A nanobody against an S-adenosylmethionine decarboxylase related protein

The nanobody covers a mostly helical surface on its target, an S-adenosylmethionine decarboxylase related protein from Pseudomonadota. The surface is rich in alanine, with charged side chains and a tryptophan nearby. All structures and effects described here come from computation and remain unverified by measurement.

Target sequence: MAVPCTTVRAMQGLHLTADLHGCRCAPRWLLDADALGRACLDAVRAAGLQAVGRLFHSFPATAHGPGGVTATVLLAESHLCIHTWPERRAVTLDVYVCNFGADHSAQAHALMDALLALFEPAGVQRHALRRGAPLVPGDGRHDAADLPHDPFPA

Starting nanobody, numbered sequentially along the chain: DVQLVESGGGLVQPGGSLRLSCAASGFTLRNYIVGWFRQAPGKEREFIGAILRLSDEAYYAISERGRFTISRDNSKNTLYLQMNSLRPEDTAVYYCAALVILGDPDELAKFEWYWGQGTLVTVSS

Predicted structure:
Amino acid sequence: MAVPCTTVRAMQGLHLTADLHGCRCAPRWLLDADALGRACLDAVRAAGLQAVGRLFHSFPATAHGPGGVTATVLLAESHLCIHTWPERRAVTLDVYVCNFGADHSAQAHALMDALLALFEPAGVQRHALRRGAPLVPGDGRHDAADLPHDPFPA
Amino acid sequence: DVQLVESGGGLVQPGGSLRLSCAASGFTLRNYIVGWFRQAPGKEREFIGAILRLSDEAYYAISERGRFTISRDNSKNTLYLQMNSLRPEDTAVYYCAALVILGDPDELAKFEWYWGQGTLVTVSS
């Protein structure tokens, strides 16, 4: 009998982040939670990912201008989150796919780029993080907050 | 007159190679997510991979990693799919596609793949 050693399957989750600046899009994409929410769901479908839930919320106006939108789309494979800053024409967003059982990294990249097309930013700062590393026994303190780098040149 | 026209399909022996081309007219490929899909007889259309906007970087469905390469020649406004080590299971109609946003940008955004007509690849002895 040859039972192989326990194979540790490293989760290869992909967490893409993007900070968008100088968005040239129509104002509704920064201001209208229902419109942005529908566009996000449609982008998720087009990218080949499956939405299983959503929550979109508009903030009230402030002294600095109209309120933005904060939004989440739950995916069968994790999530998409967006926050808009209409007063600065800026957006922060992230796409996370856990890749448990199947690799959806290409779809995550497609979704991120489709959303960038919607917002039409003048500048983008992006990052990609590996997520879901196995638990590290006996330690629990790391300098995990060391500066990320951008593995995806613009 | 927006068009995507695939070419380069044909009959090839197992283990062989083909390069498919997709010539675009009426728009600039580099400004869109562009990619390749295929549809084998009796099956749903399958995503192969794509190149992101304003980038030479391509991303692939994991099942095709290492055998297929997607590239874009901006001077010719043409997308390519290089296929190596072809197998009978690769027999399919291959489609080039660009992801577009349809509708009035102030009223409605709908993301749709705009498809070429397809080119048939047959891998057979």
């Amino acid at each position: 009998m040859a039972v192989p050693c326990t194979t540790v399957r490293a989760m290869q989750g992909l967490h893409l982040t993007a900070d968008l600046h100088g968005c040239r899009c129509a104002p509704r994409w920064l201001l209208d939670a229902d419109a942005l929410g529908r566009a996000c769901l449609d982008a998720v479908r087009a990218a080949g990912l499956q939405a299983v839930g959503r929550l979109f919320h508009s903030f009230p106006a402030t002294a600095h201008g109209p309120g933005g939108v904060t939004a989440t789309v739950l995916l069968a494979e994790s999530h998409l989150c967006i926050h808009t800053w209409p007063e600065r024409r800026a957006v922060t967003l992230d796409v996370y796919v856990c890749n448990f059982g199947a690799d959806h990294s290409a779809q995550a990249h497609a979704l991120m780029d489709a959303l960038l097309a919607l917002f039409e930013p003048a500048g983008v700062q992006r990052h990609a993080l590996r997520r879901g590393a196995p638990l590290v026994p006996g330690d629990g303190r790391h300098d995990a907050a060391d500066l990320p780098h951008d593995p995806f040149p613009a | 007159d927006v068009q995507l026209v695939e070419s380069g399909g044909g009959l090839v022996q197992p283990g062989g190679s083909l390069r498919l081309s997709c010539a675009a007219s009426g728009f600039t490929l580099r400004n869109y997510i562009v990619g390749w899909f295929r549809q084998a007889p009796g099956k749903e259309r399958e995503f192969i991979g794509a190149i992101l906007r304003l980038s030479d970087e391509a991303y692939y469905a994991i099942s095709e990693r290492g055998r297929f390469t997607i590239s874009r020649d901006n001077s010719k406004n043409t997308l390519y799919l290089q296929m190596n080590s072809l197998r009978p299971e690769d027999t399919a109609v291959y489609y080039c596609a660009a992801l577009v946003i349809l509708g009035d940008p102030d009223e409605l955004a709908k993301f749709e793949w705009y498809w070429g007509q397809g080119t048939l690849v047959t891998v057979s002895s």

1. Let's talk about I101V/A109P. It is predicted to hurt binding greatly. In the starting CDR3 loop, I101 rests against target A117 and L118, and A109 against target W29. The variant has no reliable binding pose. Valine shortens a hydrophobic contact and proline constrains the backbone, so either change could be responsible.

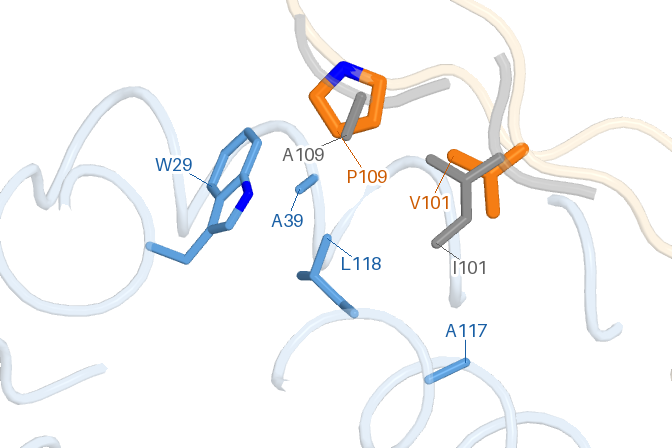
I101V/A109P near target W29, A39, A117 and L118, with old side chains gray, new ones orange and target residues blue. Here and below, any dashes link polar atoms that lie close in one sampled model; the discussion ignores those that don't recur across predictions.

2. Relative to the best design so far, R53L/D106E makes a much poorer predicted binder. R53 in CDR2 forms a salt bridge and hydrogen bonds with target D113 and lies against target A117, while the backbone of D106 in CDR3 bonds to target R28. The variant cannot be placed with confidence. Leucine cannot form the salt bridge, a plausible cost, though D106E may contribute.

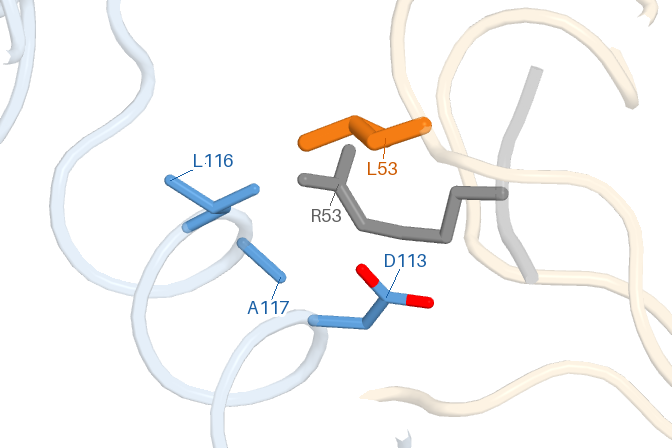
R53L beside target D113, L116 and A117.

3. For R53N/Y59M, computed affinity is far lower than for the best design so far. Asparagine removes the positive charge facing target D113, and methionine replaces a CDR2 ring that lies on target A106 and H109. No dependable pose emerges, and the two effects cannot be separated.

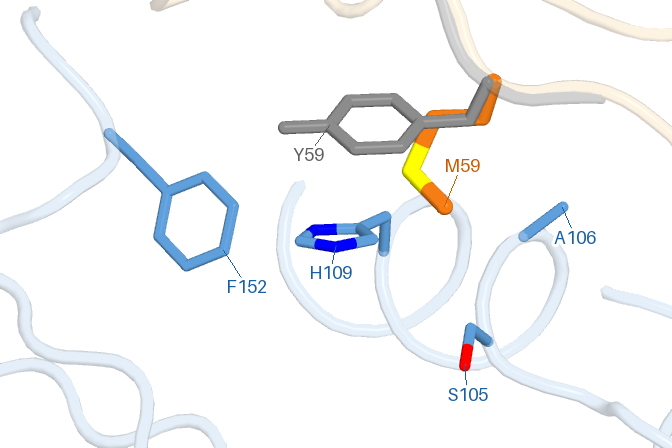
Y59M laid onto the earlier pose, with target S105, A106, H109 and F152.

4. On this prediction, L99V/L108Y would make binding much weaker. Both CDR3 leucines only graze the target, L99 at target A46 and A114, and L108 at target R28 and W29. The variant's placement is uncertain, and such light contacts do not explain so large a loss. The starting design stays in place.

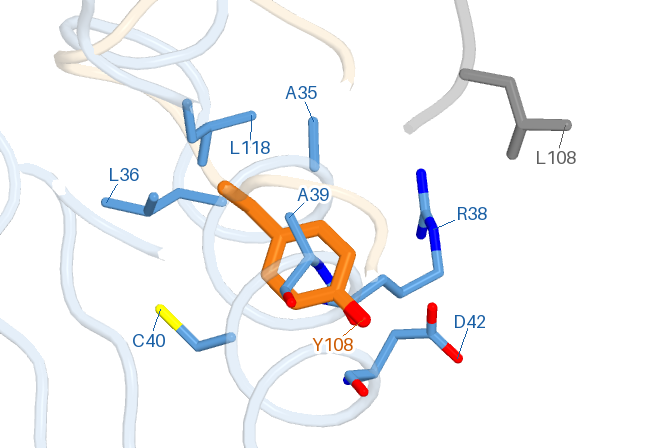
L108Y laid onto the earlier pose, near target A35, R38, A39 and D42.

5. Let's talk about L52N/E107G. It is predicted to help binding greatly, and both changes carry forward. In CDR2, L52 sits against target H109 and D113, whereas N52 only brushes target D113 and R126. In CDR3, G107 keeps the backbone hydrogen bond to target R28. Binder Y59 gains contact with target A110 and a hydrogen bond to target D113, to which binder R53 loses its backbone bond. Binder L99 replaces I33 against target A114. Glycine may let the loop settle more comfortably, but neither change is tested alone.

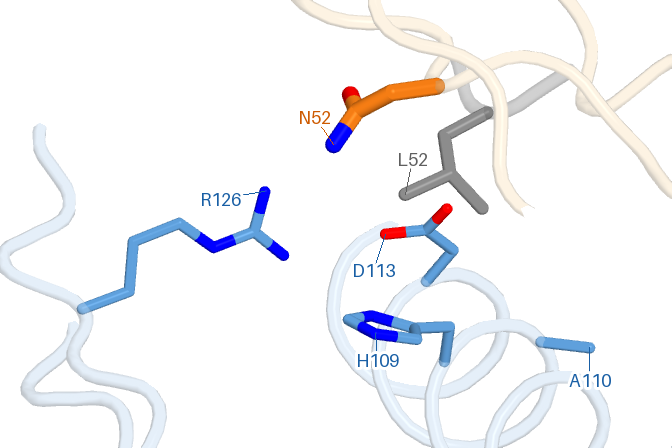
L52N among target H109, A110, D113 and R126.

6. Relative to the best design so far, A109I/F111L is expected to bind far more poorly. Binder F111 nestles among target A39, D42, A43, A114 and L118, and its backbone bonds to target D42 and R45. The variant finds no convincing pose. Leucine probably fills this alanine-lined hollow less well than a broad ring, and isoleucine at 109 may crowd target W29.

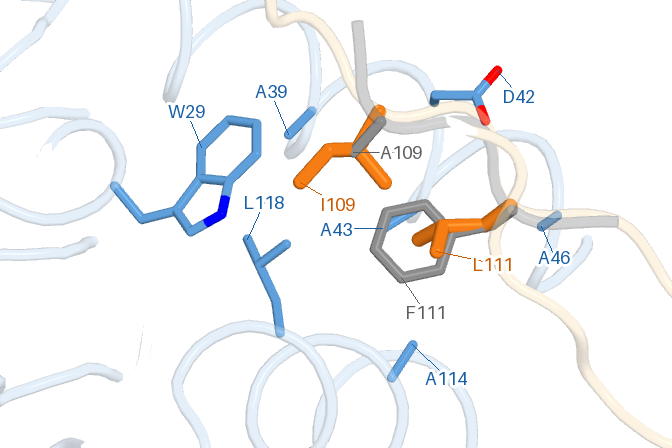
A109I/F111L laid onto the earlier pose, with target W29, A39, D42, A43, A114 and L118.

7. For G107Y/L108I, predicted affinity falls far below that of the best design so far. Binder Y107 keeps the backbone bond to target R28. Binder L108 now leans on target R38, whereas I108 merely skims target W29. Binder L99 loses its packing against target A114, although the backbone of binder P105 gains a bond to target W29. The cost may lie in the lost packing or in giving up glycine's flexibility.

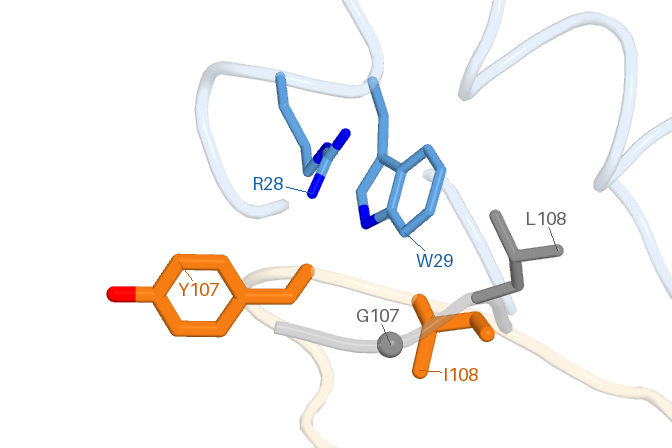
G107Y/L108I near target R28 and W29, with the old binder laid onto the new pose.

8. On this prediction, D106Y would make binding weaker. In the best design so far, binder D106 makes only glancing contact with target R28, and tyrosine makes no lasting contact at all. A small, negatively charged residue may suit the neighborhood of that arginine better than a neutral ring.

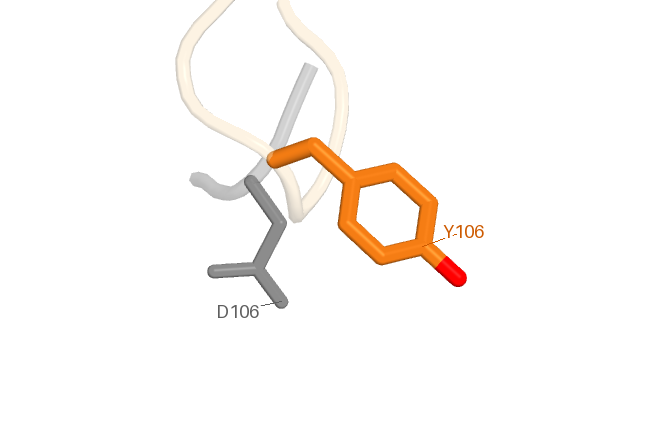
D106Y, with no target residue close enough to be drawn.

9. Let's talk about G103L. It helps modelled binding greatly and is kept. This CDR3 glycine has no stable target contact, and leucine just reaches target W29. Elsewhere, binder I33 regains its packing against target A114, and binder L108 adds target A35. The gain belongs to this single change. Since its direct contact is so light, leucine may act by steadying the loop and seating other residues.

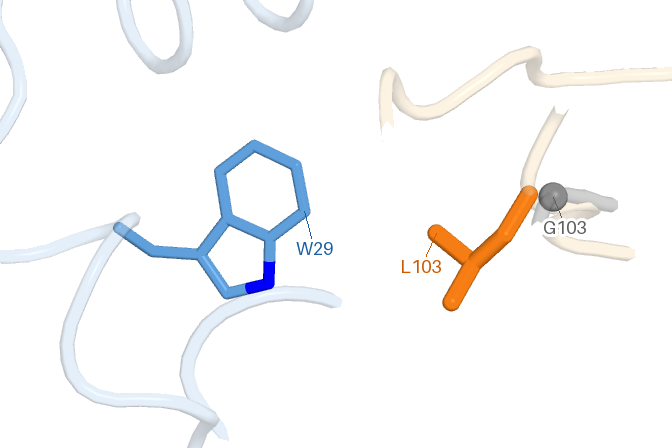
G103L beside target W29.

10. Relative to the best design so far, L103I/F111A makes a far poorer binder in the prediction, with no trustworthy pose. Alanine removes the ring that spans target A39, A43, A114 and L118, while isoleucine reshapes a side chain that only grazes target W29. The missing ring is the likelier cause, in line with step 6, but both steps include a second change.

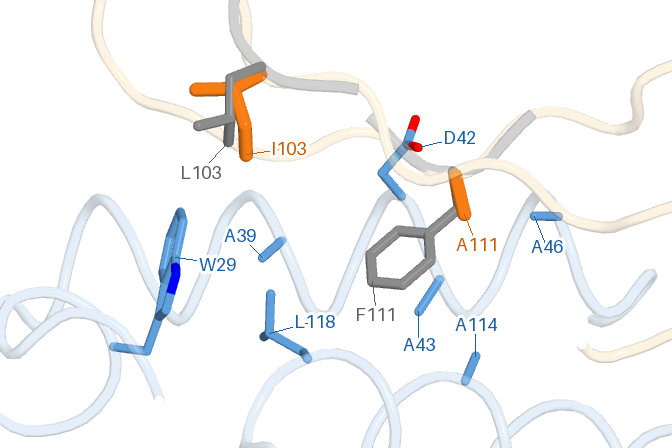
L103I/F111A laid onto the earlier pose, with target W29, A39, D42, A43, A114 and L118.

11. For A58R/I101L, computed affinity is much lower than for the best design so far. Position 58 in CDR2 makes no persistent target contact with either side chain. Binder I101 covers target A117 and L118, but leucine retains only L118. Binder F111 also loses target A39 and L118, and binder I33 loses target A114. Moving the side chain's branch point may disturb this hydrophobic cluster, though an indirect effect of arginine remains possible.

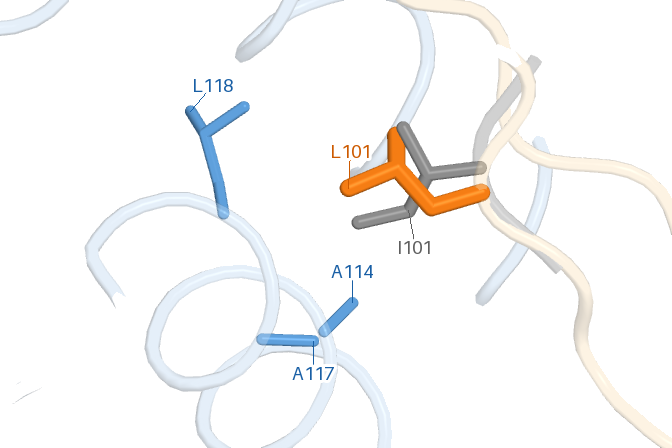
I101L beside target A114, A117 and L118.

12. On this prediction, D106W/W113M would make binding far weaker. In the best design so far, the backbone of binder D106 bonds to target R28, and W113 in CDR3 donates a hydrogen bond to the backbone of target A46. The variant's pose is unresolved. Methionine's side chain cannot donate that bond, and step 8 suggests that a ring at 106 is also unwelcome.

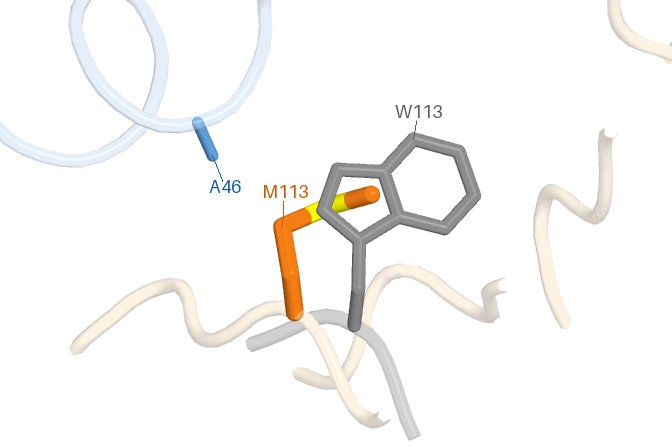
W113M beside target A46.

13. Let's talk about N52L/L108Y. It is predicted to help binding, and both changes carry forward. Binder Y108 stays against target A35 and R38 and adds a hydrogen bond to target D34, which leucine's side chain cannot offer. Restoring binder L52 trades the hydrogen bond that N52 now makes to target D113 for packing against target H109 and D113. Binder I33 gains target A110, framework F47 meets target Q107, and binder R53 recovers its backbone bond to target D113. Binder Y59 lets go of target A110 and D113. The credit cannot be divided, but tyrosine's fit here casts suspicion on L99V in step 4.

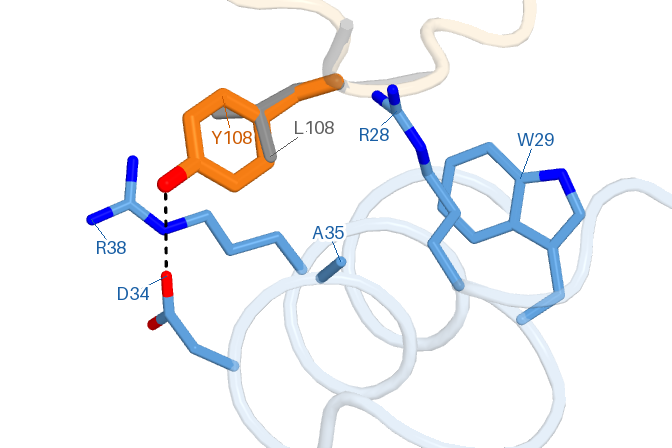
L108Y among target R28, W29, D34, A35 and R38.

14. Relative to the best design so far, L99Y makes a much poorer predicted binder. Binder L99 lightly touches target A46 and A114, and with tyrosine there the complex has no reliable arrangement. The space may be too tight for a large ring with a polar tip: a light contact need not mean room to grow.

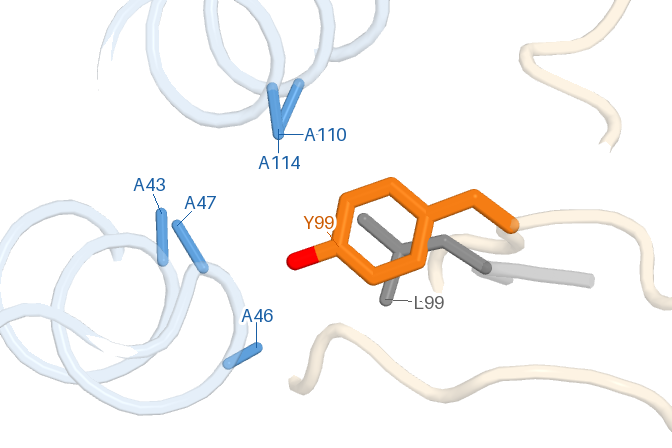
L99Y near target A43, A46, A47, A110 and A114.

15. For I33V/R53L, expected affinity is lower than for the best design so far. In CDR1, I33 spans target A110, D113 and A114, while valine keeps only D113. Binder L53 lies against target D113, L116 and A117 and makes backbone bonds to target D113 and R126, but the salt bridge is gone. The pose shifts, bringing binder L54, I62 and L99 against target V124, D103 and A114, respectively. Binder F47 and L52 lose their packing against target Q107 and D113, and binder W113 loses its bond to target A46. The new contacts apparently do not repay these losses.

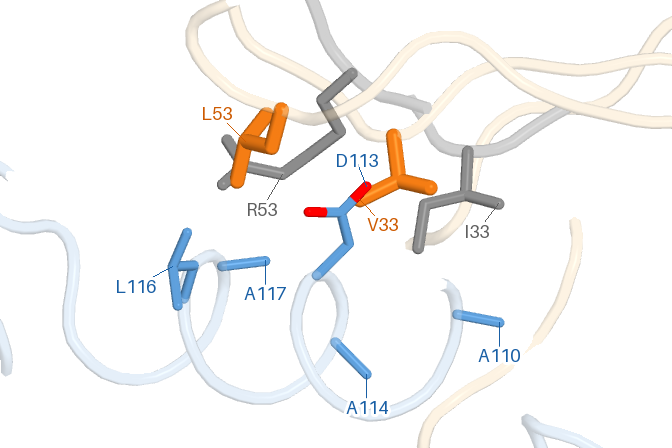
I33V/R53L with target A110, D113, A114, L116 and A117.

The best design overall comes from step 13. It differs from the start by G103L/E107G/L108Y, has a confidently modelled interface and is predicted to bind far better.

Final sequence: DVQLVESGGGLVQPGGSLRLSCAASGFTLRNYIVGWFRQAPGKEREFIGAILRLSDEAYYAISERGRFTISRDNSKNTLYLQMNSLRPEDTAVYYCAALVILLDPDGYAKFEWYWGQGTLVTVSS

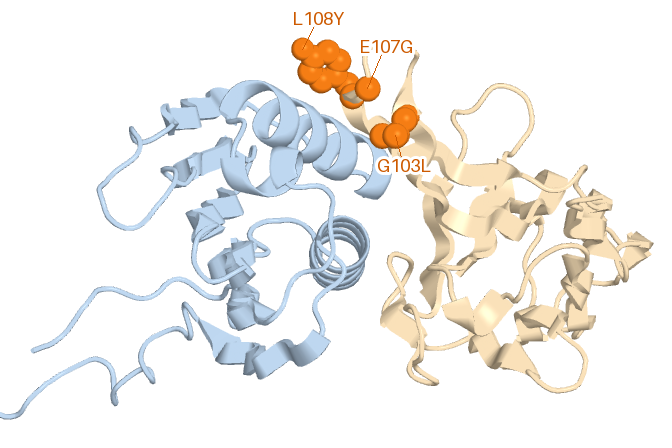
The final complex, with the target pale blue, the binder pale orange and side chains that differ from the start as orange spheres.

Against this target, the predictions favor closely fitted hydrophobic side chains over the alanine-rich helices: an aromatic ring at binder position 111 and isoleucines at 33 and 101. Around them, binder R53 pairs with target D113, binder W113 bonds to the backbone of target A46, and binder L52 and Y59 cover target H109. Toward target R28 and W29, the favored CDR3 has leucine at 103, aspartate at 106, glycine at 107 and a small alanine at 109, with tyrosine at 108 reaching target D34.

Single changes give the clearest predicted guidance: prefer leucine to glycine at binder position 103, and avoid tyrosine at 99 and 106. Paired changes argue more tentatively against shrinking binder F111, I33 or L99, reshaping I101, enlarging A109, replacing the rings of Y59 or W113, or removing the charge of R53.